Q: The target is a DUF4907 domain-containing protein from Allomuricauda eckloniae, and the binder is a nanobody.

Target sequence: MLLYLISERGTKEKKSEFKVQVVATESGFGYQILNGEKILIKQDFIPAVQGDKPFATAKDAQLIGNLVAQKLSNGESPVVHLKEIENLNITLPLN

Starting design: QVQLQESGGGLVQAGGSLRLSCAASGNIFSLNTMGWYRQAPGKEREFVAAITPRGRTHYADSVKGRFTISRDNAKNTVYLQMNSLKPEDTAVYYCASDPPFYWGQGTQVTVSS

This is the structural model for those sequences.
């Protein structure tokens, strides 16, 4: 967002449009990224990891959701890389 | 179309207990995951607890062992029993229903030290 960079002292007072919502399912946790009231991203599984493995904890889903929301706020691609998963110590479900 | 009405909030001393209730209107309660979220002043809203249609429960680590979520499908009501309350639990507590996501208006819980 170019406007927030120009007024960086004032931009820190504005709320981000991107909100993270942790959701629970029968098998674990996922996250949603909202822009206003619209679901922009629905991610039920840990990104960048082989298989359909849900997050084991609400904390892990929140951490990755926050990373994605931050990327979007910076005008970056919302792609999550395996190294980012590792650096945040996300718990991976066994077998 | 779904309305969620929270009740049971209030002021309580640390170490005390409260039971929150959330009555749902509409015909989809038994098919939905019901949950509780909370928002403390100056913080983002965070997940607290959920109970799925099959009865699976999930909790934030910060409340495990102290809070218990339950549901009564005959009454379209979800409950949050909050024990051993801490000042850090002070927040507005929101009931939620998913899918689709519907939110209640919130009920204030204040835990005094």
């Amino acid at each position: 967002m170019l406007l927030y960079l120009i007024s960086e002292r004032g931009t820190k007072e504005k709320k981000s449009e991107f909100k993270v919502q942790v959701v629970a399912t029968e098998s674990g946790f996922g996250y949603q990224i909202l822009n206003g009231e619209k679901i922009l991203i629905k991610q039920d599984f840990i990104p960048a990891v082989q298989g359909d493995k849900p997050f084991a904890t609400a904390k892990d889903a929140q951490l990755i959701g926050n990373l994605v929301a931050q990327k979007l706020s910076n005008g970056e691609s919302p792609v999550v890389h395996l190294k980012e998963i590792e650096n945040l110590n996300i718990t991976l479900p066994l077998n | 179309q779904v309305q969620l009405q929270e009740s049971g909030g209030g002021l309580v001393q640390a170490g005390g207990s409260l039971r929150l209730s959330c009555a749902a209107s509409g015909n989809i309660f038994s098919l939905n995951t019901m949950g509780w979220y909370r928002q403390a002043p100056g913080k983002e809203r965070e997940f607290v607890a959920a109970i799925t249609p099959r009865g699976r429960t999930h909790y934030a680590d910060s409340v495990k062992g102290r809070f218990t979520i339950s549901r009564d499908n005959a009454k379209n009501t979800v409950y949050l029993q909050m024990n051993s309350l801490k000042p850090e639990d002070t927040a507005v507590y929101y009931c939620a229903s998913d899918p689709p996501f519907y939110w209640g208006q919130g009920t204030q819980v204040t835990v005094s030290s």

How does this design sit?

A: Every structure and outcome here is a model's prediction, not a measurement. Numbering runs sequentially along each chain. The binder lies along the target's Q21–A24 strand and the loop after it. In its framework, Y37 hydrogen-bonds to the backbone of V22, F47 covers V22, A24, F29 and A58, and W103 meets Q21. In CDR2, T52, R54 and R56 gather around target E26, while H58 rests on A24, G28 and F29. CDR3's F101 lies against Q21 and V23.

Q: How do the binder replacements H58Y and D98T rate together?

A: Beneficial, most likely. In CDR2, Y58 keeps histidine's contacts and its hydrogen bond to the target's T25 backbone, adding bonds to the backbone of E26 and G28. Position 98 in CDR3 only grazes target V23 either way, and binder W103 gains a bond to Q21. Tyrosine's longer reach may help, though neither replacement is isolated. This variant becomes the parent sequence.

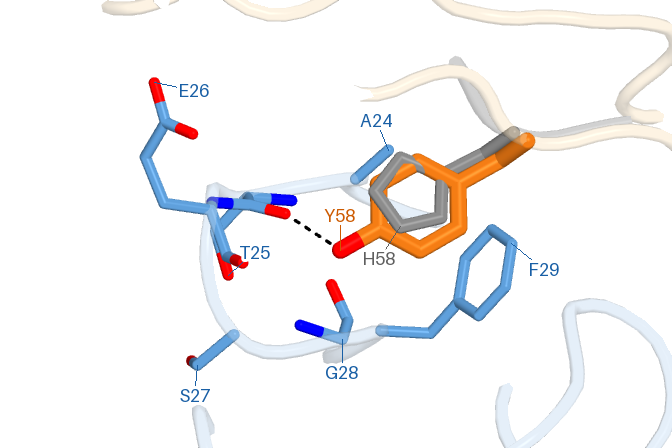
H58Y beside target A24–F29, with the old side chain gray, the new one orange and target residues blue. Here and below, any dashes link polar atoms that lie close in one sampled model; the description keeps to bonds found in a majority of the models.

Q: Is a variant with T57E and F101P tighter or looser than the parent sequence?

A: Looser, by prediction. Position 57 in CDR2 stays clear of the target. F101 spans target Q21, V23 and Q32, whereas proline reaches only Q21. Binder T98 settles against V23, but F47 loses A24 and W103 loses its hydrogen bond. The missing ring may matter, as may the added charge. Neither replacement is kept.

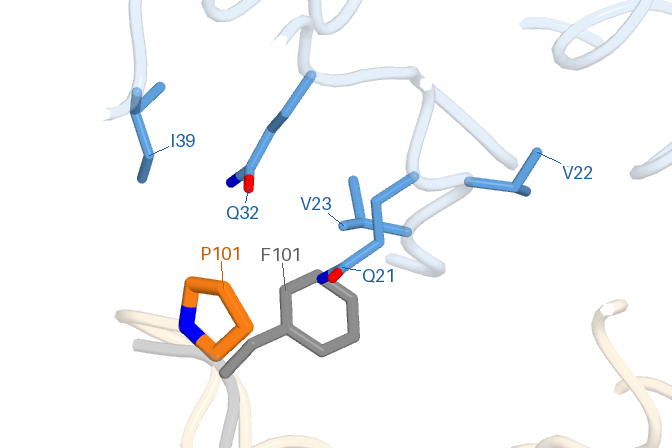
F101P near target Q21, V23, Q32 and I39.

Q: Do I28F, P99N and F101P strengthen binding?

A: Yes, predicted binding strengthens. Position 28 in CDR1 stays off the target. Unlike the old proline, N99 contacts target I39, and P101 now lies against L34 and I39. Binder T33 gains a hydrogen bond to the A24 backbone, while Y58's bond to E26 and W103's to Q21 disappear. Moving the proline may reshape CDR3 to fit this hydrophobic patch, but the credit is shared. All three enter the parent sequence.

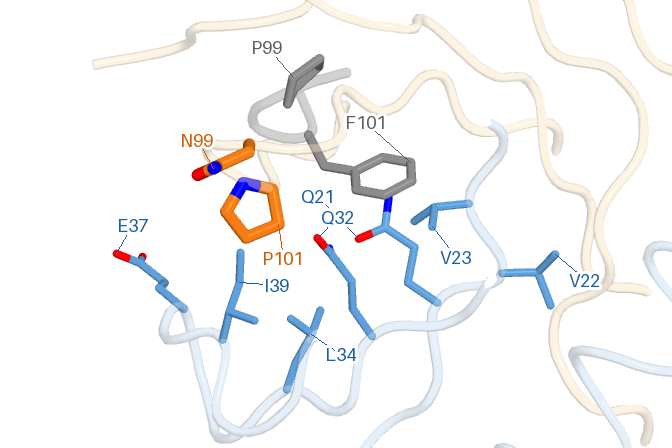
F101P and P99N near target Q21, V23, L34 and I39.

Q: Do T33R and S97D reduce affinity?

A: Yes, predicted affinity falls sharply, and the binder has no reliable placement. T33 in CDR1 fits against target A24, and S97 in CDR3 bonds to Q21 through its backbone. Bulk or charge so near the strand could be disruptive at either position. Both are dropped.

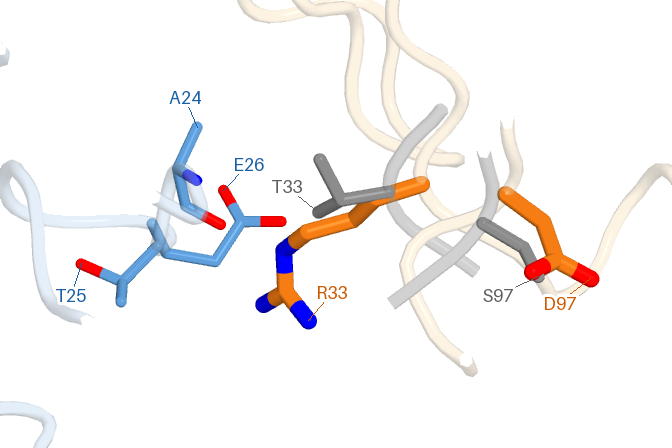
T33R and S97D, with target A24, T25 and E26.

Q: Is the P101R variant worse at binding than the parent sequence?

A: Yes, it is predicted to be much worse, with no dependable pose. A flexible, charged arginine probably suits target L34 and I39 poorly, and it removes proline's restraint on the loop.

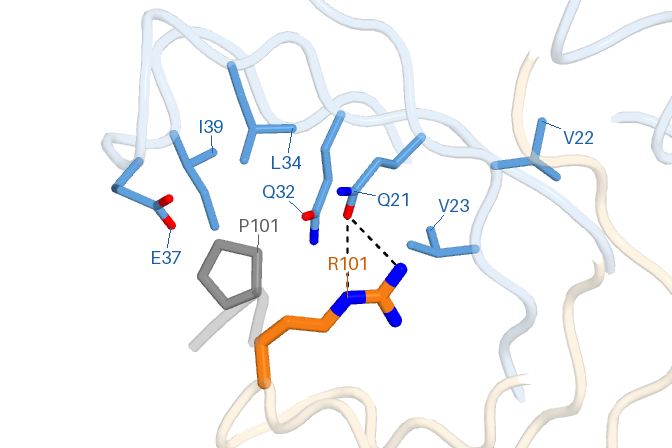
P101R near target L34, E37 and I39.

Q: Is the R56Y variant a better binder?

A: No, it is modelled as a far poorer one, whose position is uncertain. R56 in CDR2 lies along target E26 and bonds to its backbone. Tyrosine may be unable to copy that arrangement, and it brings no positive charge to this acidic spot.

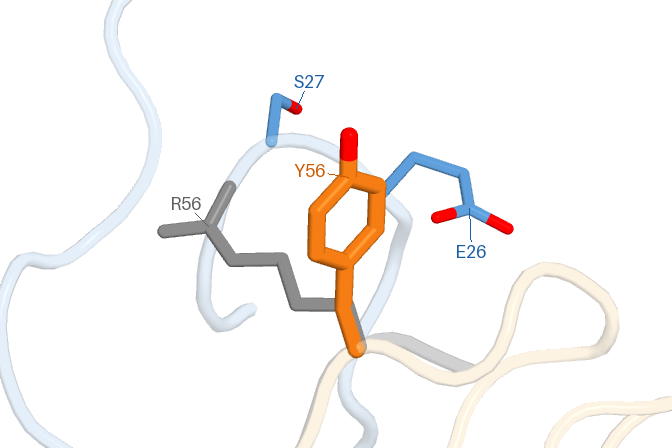
R56Y laid onto the earlier pose, beside target E26 and S27.

Q: How do T33I, A96I and T98I rate?

A: Very harmful, most likely. The binder adopts a different pose. Position 33 trades target A24 for I41, and position 96 in CDR3 loses its faint touch on Q21. Position 98 exchanges V23 and a backbone bond to Q32 for V79 and a backbone bond to Q43. The added hydrophobic bulk may not fit the original site, so the parent sequence stands.

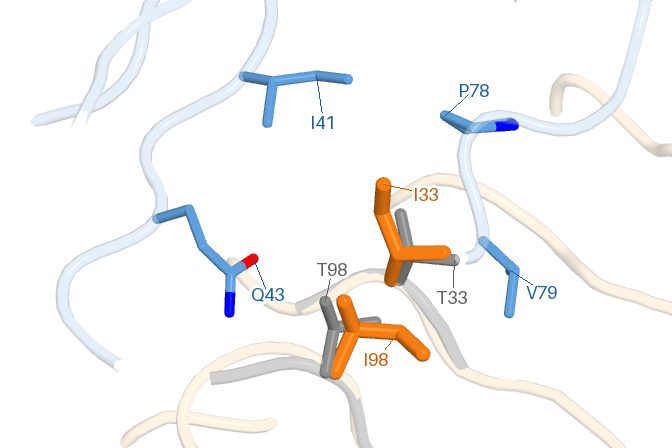
T98I and T33I near target I41, Q43 and V79, with the old binder laid onto the new pose.

Q: Does P101E make the binder tighter or looser?

A: Much looser, the prediction says, with no trustworthy pose. Both charges fare badly here, which suggests that the patch at target L34 and I39 prefers a nonpolar partner, or that CDR3 needs proline's stiffness.

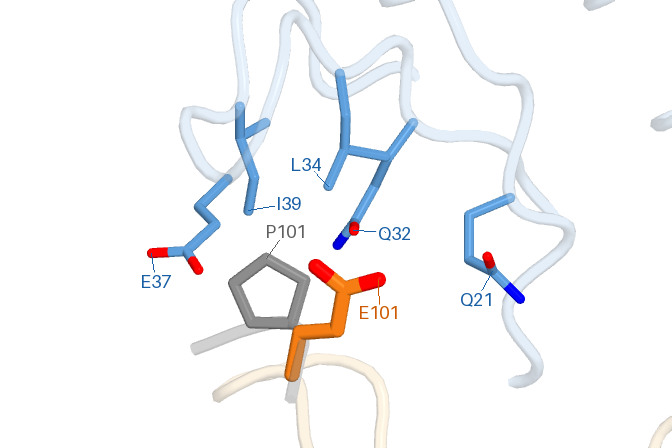
P101E near target L34, E37 and I39.

Q: Does T52S strengthen binding?

A: No, predicted binding gets much weaker, and the placement becomes unreliable. Binder T52 touches target T25 and E26 and hydrogen-bonds to E26. Serine keeps the hydroxyl, so the lost methyl group presumably fills space or holds that hydroxyl in position.

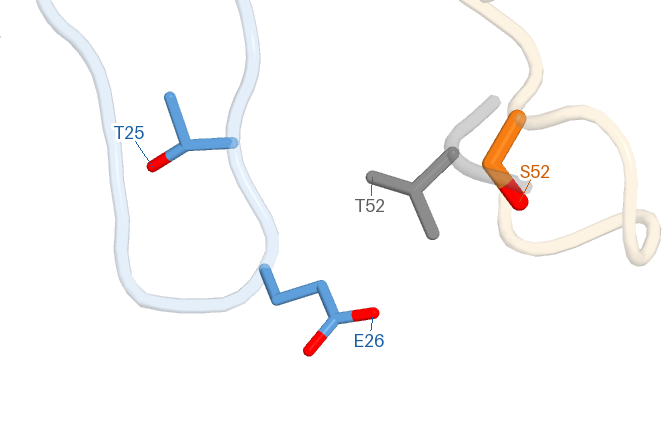
T52S beside target T25 and E26.

Q: Does T33D reduce affinity?

A: Yes, greatly, according to the model, which cannot settle on a pose. In place of threonine's bond to the target's A24 backbone, aspartate would put a negative charge near the strand and E26, plausibly an unfavorable setting.

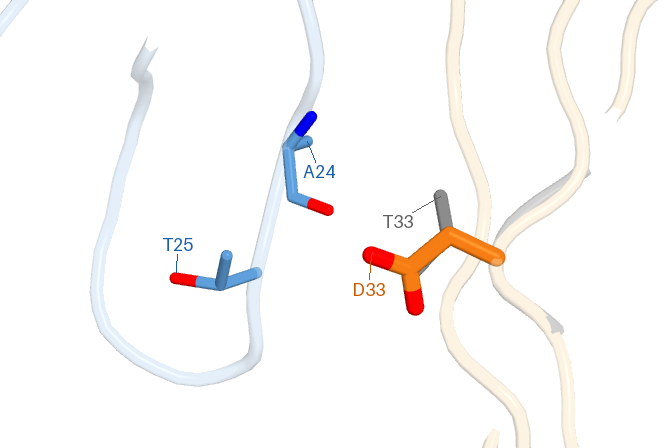
T33D laid onto the earlier pose, beside target A24 and T25.

Q: Is the Y58R variant worse than the parent sequence?

A: No, it is predicted to bind better. Arginine keeps target A24, G28 and F29 and adds S27, and its backbone partners are T25 and E26 rather than T25 and G28. Its long stem and hydrogen-bond donors seem well matched to this loop. Binder P101 also reaches E37, although T33 loses its hold on A24 and T52 leaves T25. R58 joins the parent sequence.

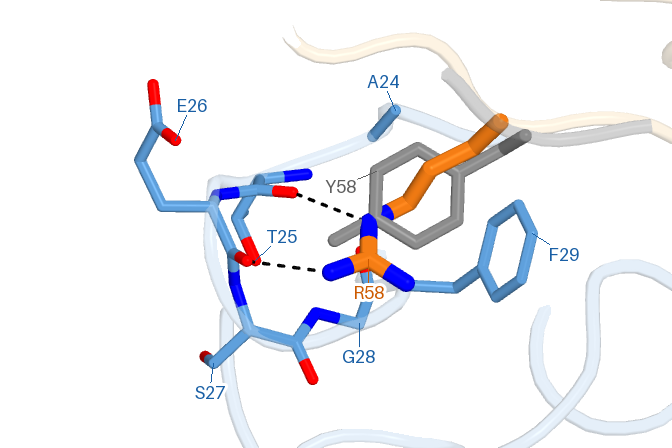
Y58R against target A24–F29.

Q: Do T52S, Y59N and S97D make a better binder?

A: No, a far poorer one by prediction, with no credible pose. In the parent sequence, T52 bonds to target E26, S97 bonds to Q21, and Y59 in CDR2 only brushes F29. T52S is damaging alone in the earlier background and could be enough here.

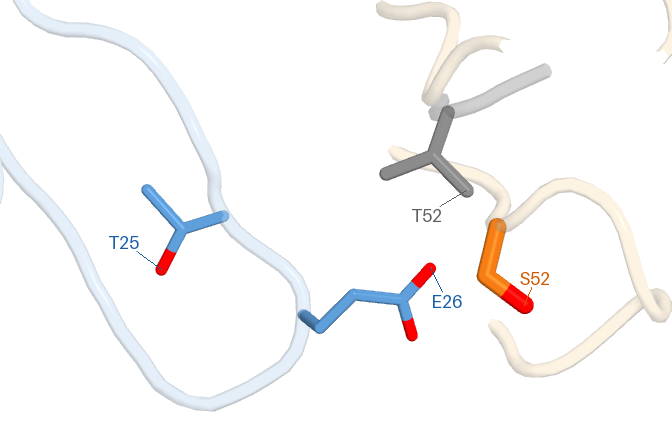
T52S beside target T25 and E26.

Q: How does N99W rate?

A: Very harmful, most likely, leaving the binding position unresolved. Binder N99 sits against target I39. Although that neighbor is hydrophobic, tryptophan may be too large for the space or may distort CDR3.

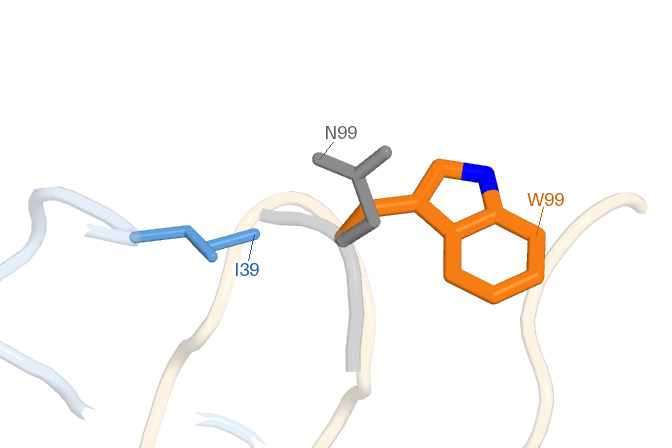
N99W laid onto the earlier pose, beside target I39.

Q: Is the variant with R58L and Y102I tighter or looser?

A: Looser, as modelled. Leucine still covers target A24, G28 and F29 but cannot hydrogen-bond to the loop. Position 102 in CDR3 loses a marginal contact with E37. Binder T33 regains A24, yet N99 leaves I39, P101 leaves E37, and framework E44 loses a bond to N66. The missing bonds at 58 are a plausible cause, though not an isolated one. Neither replacement is kept.

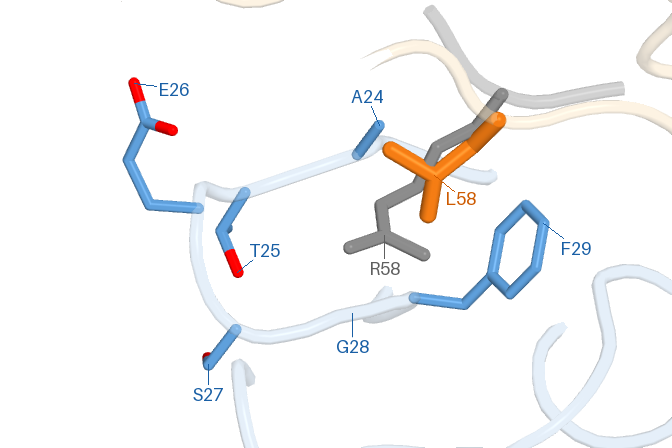
R58L against target A24–F29.

Q: Does T52D strengthen binding?

A: No, binding is expected to weaken greatly, and no firm pose emerges. Aspartate lacks threonine's hydroxyl and methyl, and would probably repel target E26.

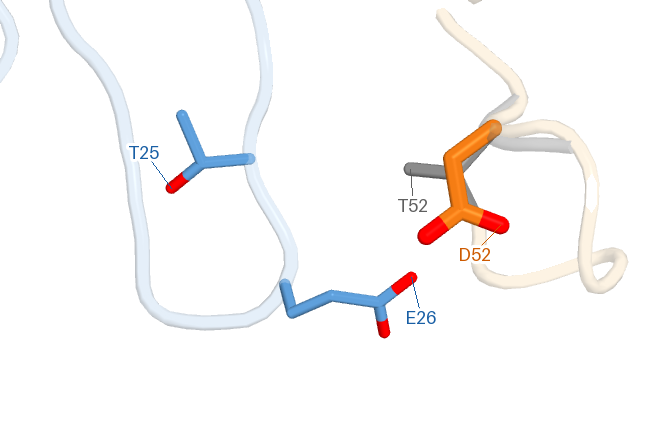
T52D laid onto the earlier pose, beside target T25 and E26.

Q: Do T52K and Y102N reduce affinity?

A: Yes, the predicted loss is large and the pose uncertain. Lysine could in principle pair with target E26, but it may be too long for threonine's niche. Y102 only skims E37, though its replacement could contribute.

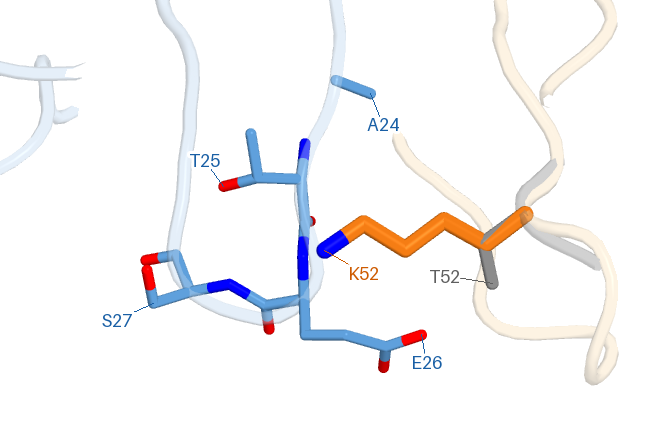
T52K laid onto the earlier pose, near target A24–S27.

Q: Is a variant with T52N, P101S and Y102D worse at binding?

A: Yes, far worse in the prediction, with no reliable placement. It alters both the bond to target E26 and the proline against L34, E37 and I39, and it may bring an acid near E37. Their effects cannot be separated.

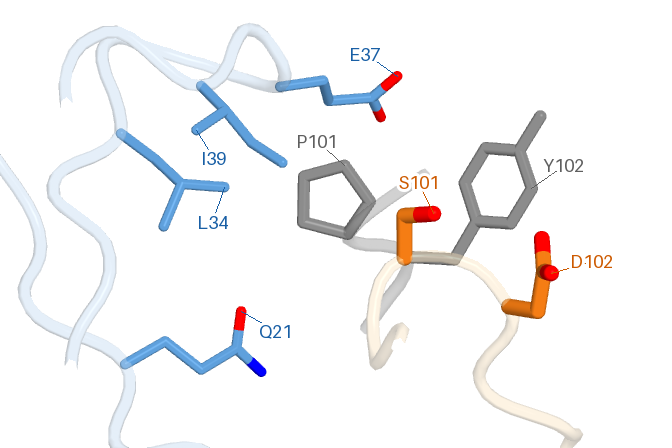
P101S and Y102D near target Q21, L34, E37 and I39.

Q: Do T33L, Y59M and P101M give a better binder?

A: No, a much poorer one is predicted, without a convincing pose. T33 and Y59 now only brush target A24 and F29, so their contacts explain little. Methionine is nonpolar, hinting that proline's shape matters at 101, but the other replacements may be responsible.

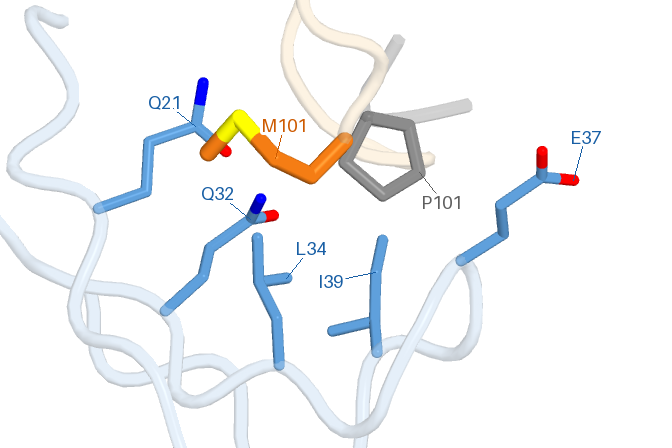
P101M laid onto the earlier pose, near target L34, E37 and I39.

Q: How do T52A and Y59R rate?

A: Very harmful, most likely, with the pose left in doubt. Alanine cannot make threonine's bond to target E26, which fits the other results at 52. Replacing Y59, at the edge of target F29, has no separate test.

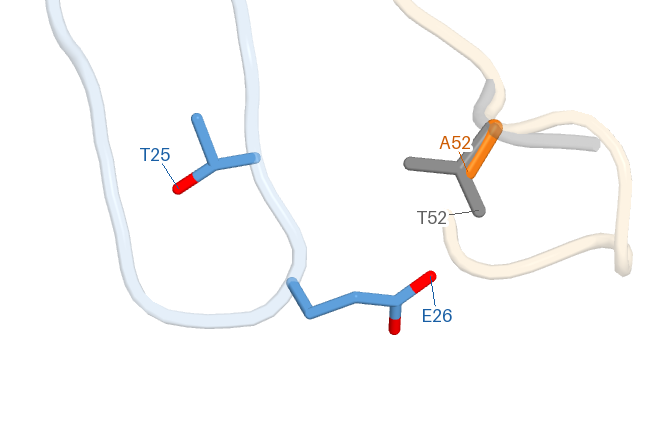
T52A laid onto the earlier pose, beside target T25 and E26.

Q: Which design is best overall?

A: The Y58R variant, which differs from the start by I28F, H58R, D98T, P99N and F101P. It is predicted to bind far better than the starting design, with a confidently modelled interface.

Final sequence: QVQLQESGGGLVQAGGSLRLSCAASGNFFSLNTMGWYRQAPGKEREFVAAITPRGRTRYADSVKGRFTISRDNAKNTVYLQMNSLKPEDTAVYYCASTNPPYWGQGTQVTVSS

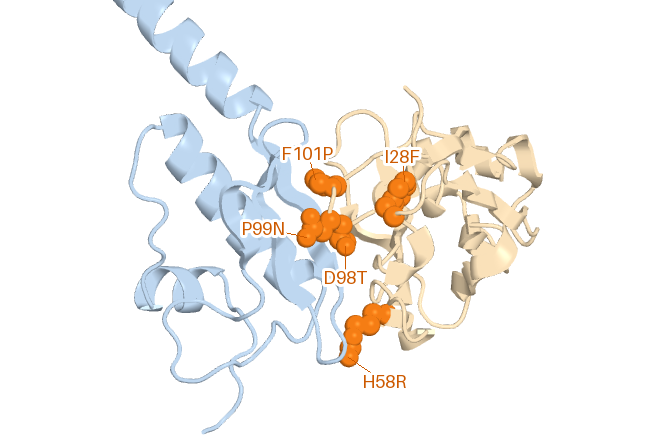
The final complex, with the target pale blue, the binder pale orange and side chains that differ from the start as orange spheres.

Q: What does this target want from a binder?

A: The predictions favor a binder that follows the Q21–A24 strand and holds the surfaces on either side. At the target's T25–G28 loop, they favor threonine at binder position 52 to engage E26, arginine retained at 56, and a long hydrogen-bond donor at 58, where arginine does best.

In CDR3, they favor small residues along the strand, with S97 and T98 making backbone bonds to target Q21 and Q32. The modest N99 and the rigid P101 cover the patch around L34 and I39, though proline at 101 appears in an improved design only alongside I28F and P99N. Framework Y37, F47 and W103 supply aromatic contacts to the strand, F47 also reaches F29 and A58, and E44 bonds to N66.

The predictions argue against replacing T52, even with serine, and against charge at 101, tryptophan at 99 and tyrosine at 56. Aspartate at 33 is also disfavored. Bulky residues at 33 and aspartate at 97 look risky, although they appear only with other replacements.